# Stepwise changes to an antibody Fv against a DUF4926 domain-containing protein

The target is a DUF4926 domain-containing protein from Candidatus Omnitrophota.

Target sequence: MSRNVILNIGDTIKYSGECTGIIEKIRIISTGNYIEQYEYNGNGEDIVLTLRNDHGITNLWLKDTSISKIF

Starting Fv, with VH and VL each numbered sequentially: VH: QVHLVQSGSELKKPGASVKVSCKASGYTFTDYNMKWVRQAPGQGLEWMGWINPLSGNPAYAQGFTGRFVFSLDTSVDTAFLEISSLKTEDTGIYYCATNPYDPDDDDDFSVFALRVWGRGTLVTVSS VL: QSVLTQPPSASGTPGQSVNISCSGSSSLLGRNDVYWYQQLPGTAPKLLIYRNNKRLSGVPDRFSGSKSDTSASLAISGLRSEDEADYYCATFDYSQRAVLFGGGTKLTVL

All structures and binding outcomes described here are computed predictions rather than laboratory measurements.

## Step 1. VH F109Y

The first change, VH F109Y, adds a hydroxyl to a CDR-H3 phenylalanine that has no consistent contact with the target. The predicted consequence is enhanced binding, and the variant becomes the parent, the best design so far and the basis for further changes.

VH Y109 lies against target Y34 and forms a backbone hydrogen bond to target K25. Elsewhere, VL D33 no longer sits close to the similarly charged target E24. Tyrosine may suit this partly polar surface by combining a ring for packing with a hydrogen-bonding tip.

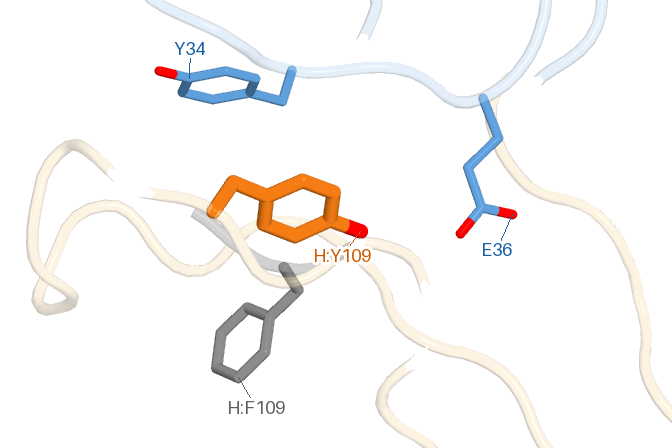
VH F109Y near target Y34 and E36, with the old side chain in gray, the new one in orange and target residues in blue. Throughout, dashed lines are the polar contacts of just the one model drawn; some don't hold up in repeat predictions, and the text doesn't count them.

## Step 2. VH Y109D

VH Y109D replaces the tyrosine that now touches target Y34 and K25 with a short acidic residue. Modelled against the target, this variant shows a loss in affinity, and the parent is kept.

No reliable pose emerges. Aspartate probably cannot replace the ring against target Y34, and it adds negative charge to an already acidic loop.

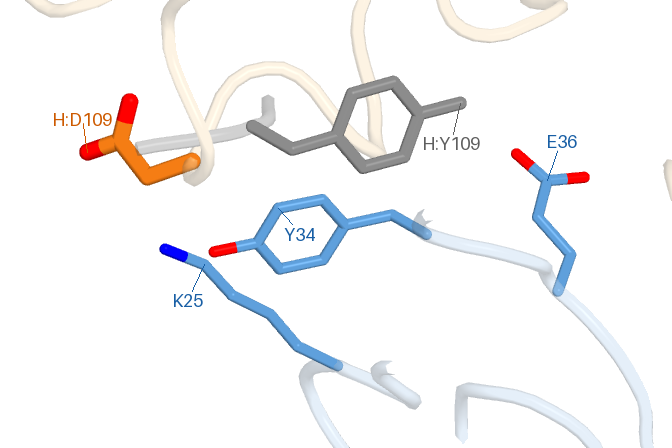
VH Y109D overlaid on the parent's pose, with target K25, Y34 and E36.

## Step 3. VH N33H

VH N33, in CDR-H1, hydrogen-bonds to target N8 and, through its backbone, to target E36. The change VH N33H is predicted to be affinity-reducing and is set aside.

The position of the histidine is uncertain. Although its ring can form hydrogen bonds, it may be too bulky to reproduce the fit of the small amide.

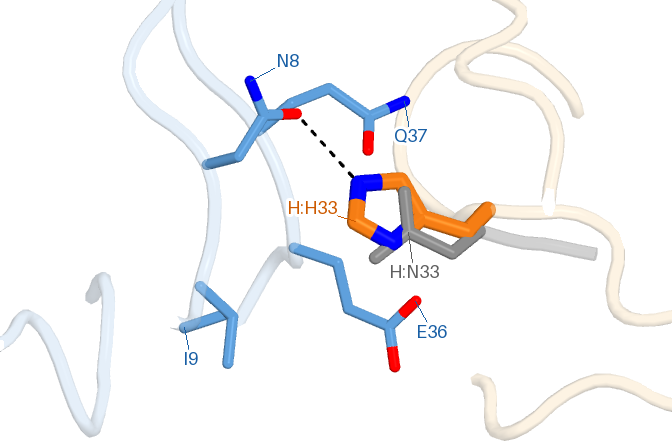
VH N33H with target N8, I9, E36 and Q37.

## Step 4. VH N33Q/Y101A

VH N33Q/Y101A lengthens the amide that bonds to target N8 and removes a CDR-H3 ring that rests on target N33 and Y34. Predicted binding drops sharply, so neither change is retained.

The model cannot place this variant dependably. Glutamine may overreach its partner, and alanine offers little packing surface, but the two effects cannot be separated here.

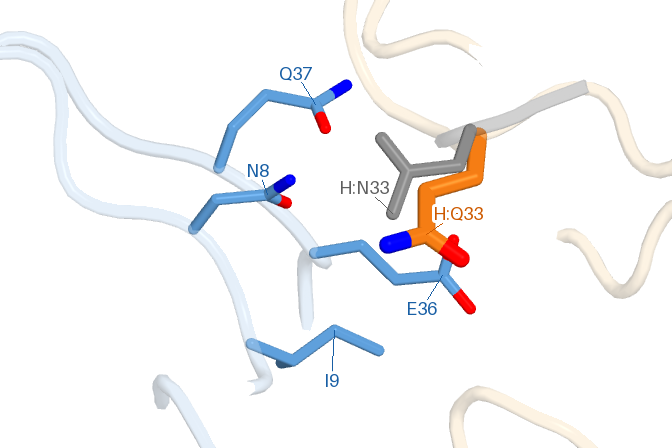
VH N33Q overlaid on the parent's pose, with target N8, I9, E36 and Q37.

## Step 5. VH D108R

VH D108R reverses the charge of a CDR-H3 residue that forms a salt bridge with K25, on a target strand. The resulting sequence is expected to bind far more loosely, and the parent stands.

There is no trustworthy pose to inspect. The likely cause is that arginine both removes the salt bridge and brings a positive charge toward the target lysine.

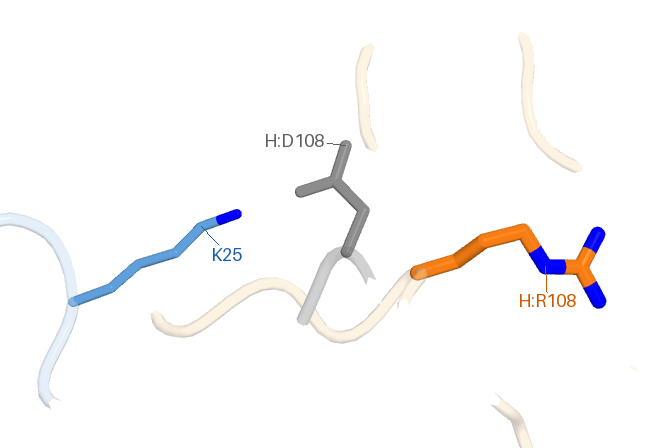
VH D108R with target K25.

## Step 6. VH Y32F/Y101H

VH Y32, in CDR-H1, packs against target Y34, I35 and E36 and hydrogen-bonds to the backbone of target Y34, while VH Y101 covers target N33 and Y34. Once VH Y32F/Y101H is introduced, the modelled interaction weakens greatly, and the pair is discarded.

The arrangement of the complex is unresolved. Phenylalanine lacks the hydroxyl for the bond to the target backbone, and histidine is smaller and more polar than tyrosine. Either change, or both, could be responsible.

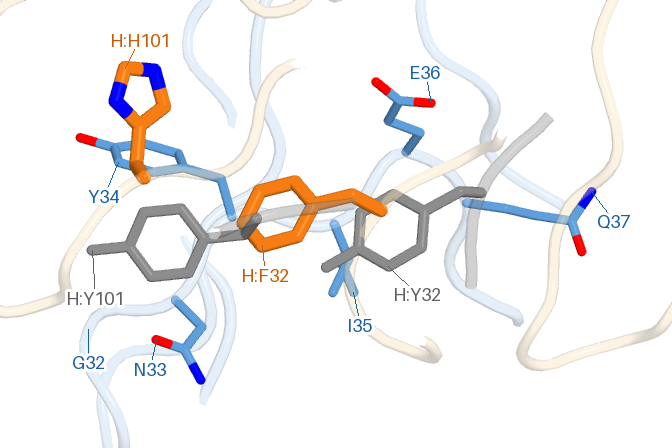
VH Y32F/Y101H with the target segment from G32 to Q37.

## Step 7. VH Y101R

VH Y101R alone exchanges the ring on target N33 and Y34 for a long, positively charged side chain. What follows in the prediction is severely impaired binding, and the parent is unchanged.

Although no dependable pose is available, this change shows that position 101 is sensitive in its own right. A flexible, charged side chain is probably a poor substitute for a broad aromatic face.

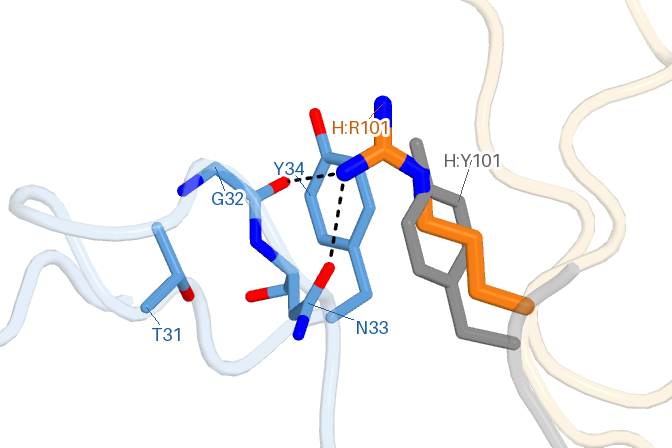
VH Y101R with target T31, G32, N33 and Y34.

## Step 8. VH N33S/L54F

VH N33S/L54F shortens the partner of target N8 and enlarges a CDR-H2 leucine that nestles against target I6, Q37, Y38 and E39. The variant shows a large computed loss in affinity and is not carried forward.

Its contacts cannot be assigned with confidence. Serine may fall short of target N8, and a rigid phenyl ring may not fit where leucine does, but neither change is tested alone.

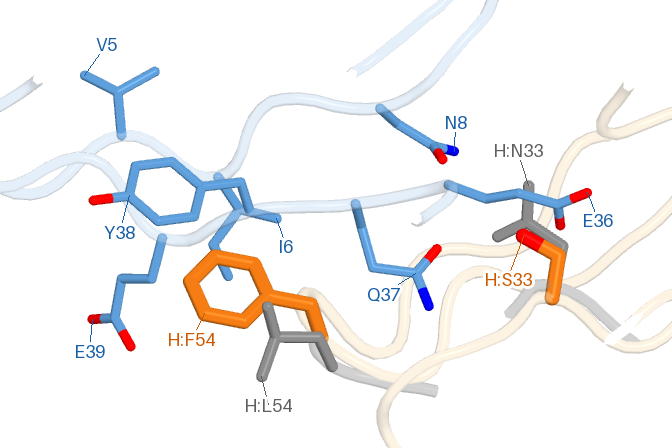
VH N33S/L54F overlaid on the parent's pose, with target residues including I6, N8, Q37, Y38 and E39.

## Step 9. VH Y101I

VH Y101I puts a branched aliphatic residue in place of the tyrosine on target N33 and Y34. It is predicted to be strongly affinity-reducing, and the tyrosine stays.

The pose is again uncertain. Together with the arginine result, this suggests that neither length nor hydrophobicity is enough, and that the site depends on the shape of tyrosine or its hydroxyl.

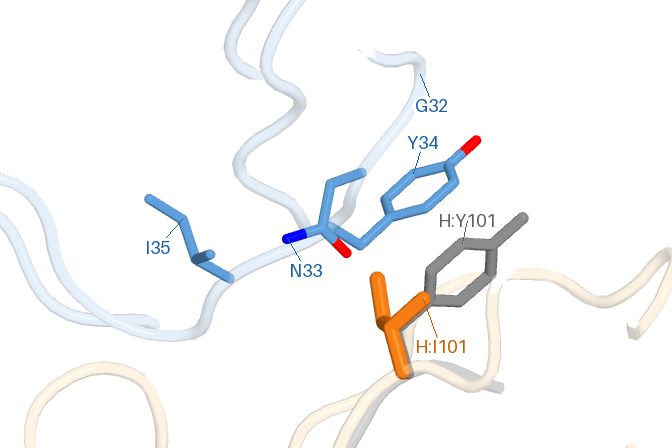
VH Y101I overlaid on the parent's pose, with target G32, N33, Y34 and I35.

## Step 10. VH T30E/N33G

VH T30E/N33G alters two CDR-H1 residues: T30, whose backbone bonds to target Q37, and N33, which bonds to target N8 and E36. Computed binding drops, and the parent is retained.

VH G33 keeps the backbone bond to target E36, and VH N52 takes over the hydrogen bond to target N8. However, VH E30 makes no lasting contact, and VH D31 also loses its backbone bond to target Q37. A looser hold on that glutamine may explain the result, though it cannot be traced to either change.

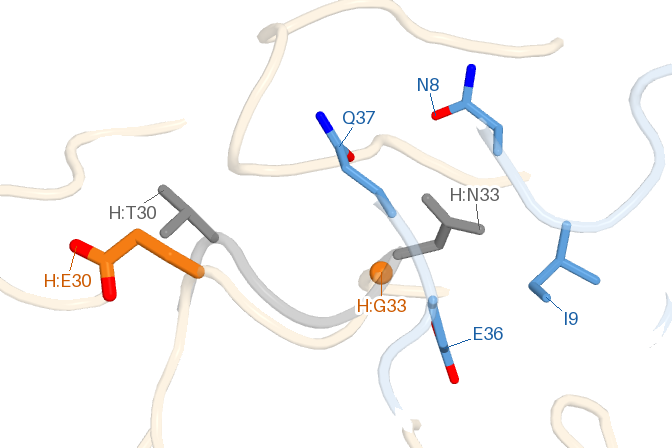
VH T30E/N33G with target N8, I9, E36 and Q37.

## Step 11. VH Y101L/V111N

VH Y101L/V111N replaces the ring on target N33 and Y34 and makes polar a CDR-H3 valine that touches target I9. This sequence is predicted to bind much more loosely and is dropped.

The model settles on no convincing pose. The loss agrees with the other replacements of VH Y101, so it says little about asparagine at position 111.

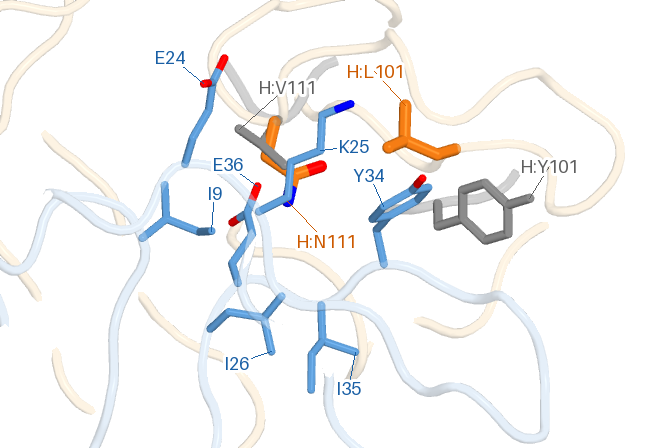
VH Y101L/V111N with target residues including I9, E24, K25 and Y34.

## Step 12. VH D31N

VH D31, in CDR-H1, packs against I35 in a target loop and makes backbone hydrogen bonds to target E36 and Q37. Once VH D31N is introduced, the predicted interaction strengthens, and this variant becomes the parent.

VH N31 keeps the same contacts, while VL Y94 loses a hydrogen bond that it makes to target E24 in the previous parent. The contacts therefore do not explain the gain. Possibly a neutral amide sits more comfortably than a carboxylate beside hydrophobic target I35 and acidic target E36.

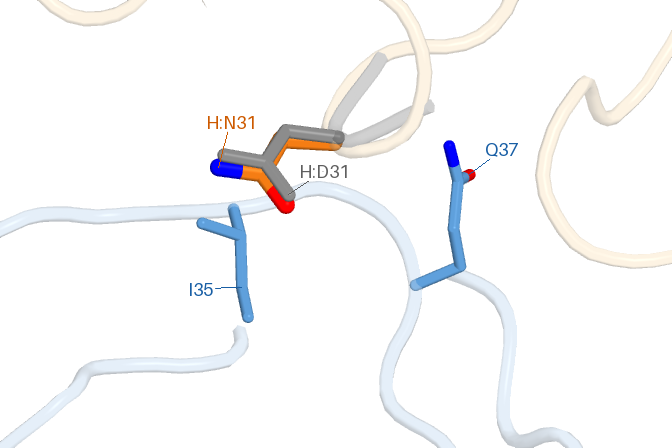
VH D31N with target I35 and Q37.

## Step 13. VH N33L

The new parent is changed by VH N33L, which puts a nonpolar side chain at the position that bonds to target N8 and E36. The expected result is heavily impaired binding, and the parent is kept.

The leucine cannot be located reliably. Its side chain cannot hydrogen-bond to target N8, and it may lack room among its present neighbours.

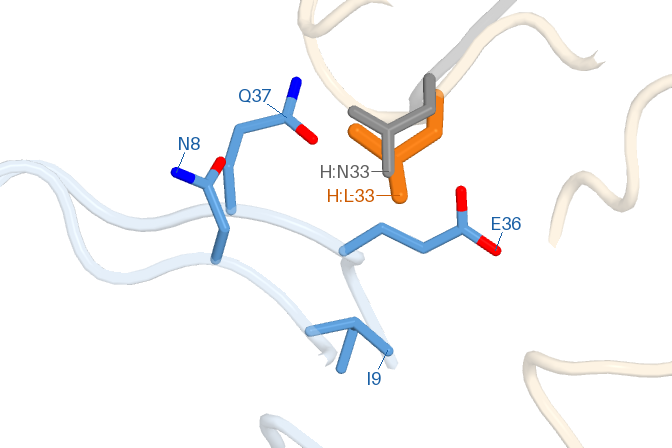
VH N33L with target N8, I9, E36 and Q37.

## Step 14. VH N33L/N52G

VH N33L/N52G again replaces the partner of target N8 with leucine, and also removes the side chain of a CDR-H2 asparagine that lies against target Q37. Modelled against the target, the variant gains affinity and becomes the parent.

VH L33 packs against target I9 and Q37 and keeps the backbone bond to target E36, while VH G52 only grazes target Q37. VH N31 now pairs backbone to backbone with target Q37, and VH L54 gains a backbone bond to that residue as VH T30 loses one. VL Y94 recovers its hydrogen bond to target E24.

Comparison with step 13 shows that glycine at position 52 turns the leucine from a predicted liability into part of an improvement, probably by making room for it. VH N52G is not tested alone, so its independent effect is unknown.

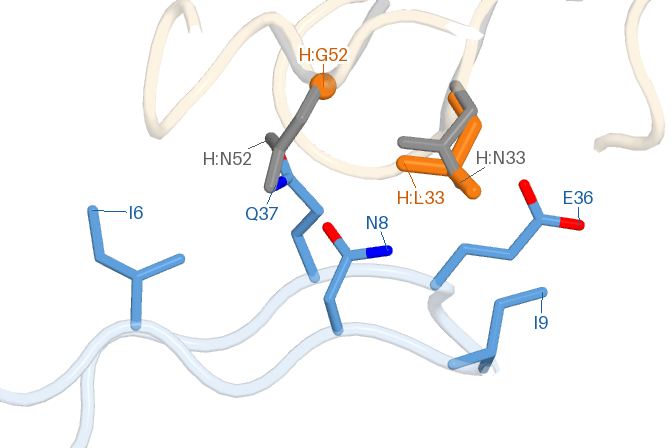
VH N33L/N52G with target I6, N8, I9, E36 and Q37.

## Step 15. VH P53N

VH P53N replaces a CDR-H2 proline that makes only marginal contact with target Q37. The change is predicted to be essentially affinity-neutral, and the parent remains in place.

VH N53 and S55 gain backbone hydrogen bonds to target Q37, and VH L33 now also packs against target E36. VL R97 trades a hydrogen bond with target T12 for a salt bridge with target D11. These added contacts bring no clear benefit, perhaps because losing the rigidity of proline offsets them.

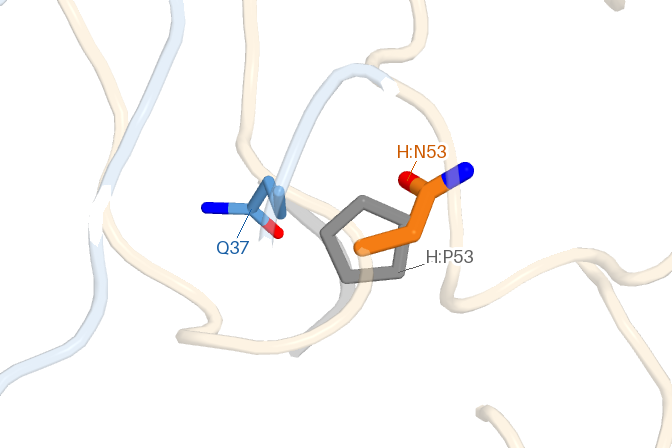
VH P53N with target Q37.

## The final design and what the target favors

The best design is that of step 14, which carries VH D31N/N33L/N52G/F109Y with VL unchanged. It is predicted to bind far better than the starting Fv, and its interface is modelled with confidence.

Final sequence: VH: QVHLVQSGSELKKPGASVKVSCKASGYTFTNYLMKWVRQAPGQGLEWMGWIGPLSGNPAYAQGFTGRFVFSLDTSVDTAFLEISSLKTEDTGIYYCATNPYDPDDDDDYSVFALRVWGRGTLVTVSS VL: QSVLTQPPSASGTPGQSVNISCSGSSSLLGRNDVYWYQQLPGTAPKLLIYRNNKRLSGVPDRFSGSKSDTSASLAISGLRSEDEADYYCATFDYSQRAVLFGGGTKLTVL

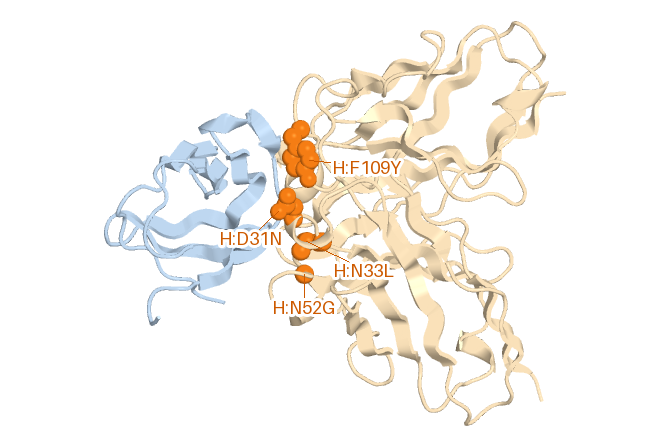
The final complex, with the target in pale blue, the binder in pale orange and side chains that differ from the start as orange spheres.

The predictions favor an interface centered on target N33 to E39, with tyrosines gathered around target Y34. VH Y101 tolerates none of the replacements tried. Tyrosine is preferred to phenylalanine or aspartate at VH 109, where it also hydrogen-bonds to target E36 in the final model. VH Y32 bonds to the target backbone, although its importance is not isolated.

Along target I35 to Q37, the models favor backbone hydrogen bonds, neutral asparagine over aspartate at VH 31, and leucine at VH 33 together with glycine at VH 52. VH L54 packs against target I6 and Q37 to E39, and VH F112 against target I9. Opposite charges pair VH D108 with target K25 and VH K35 with target E36. VL Y94 and R97 extend the interface toward target I22, R52, G10 and T12, but these positions, like VH 35 and 112, are untested.

The predictions argue against replacing VH Y101, placing an acid at VH 109 or a positive charge opposite target K25, and changing VH N33 while VH N52 remains in place.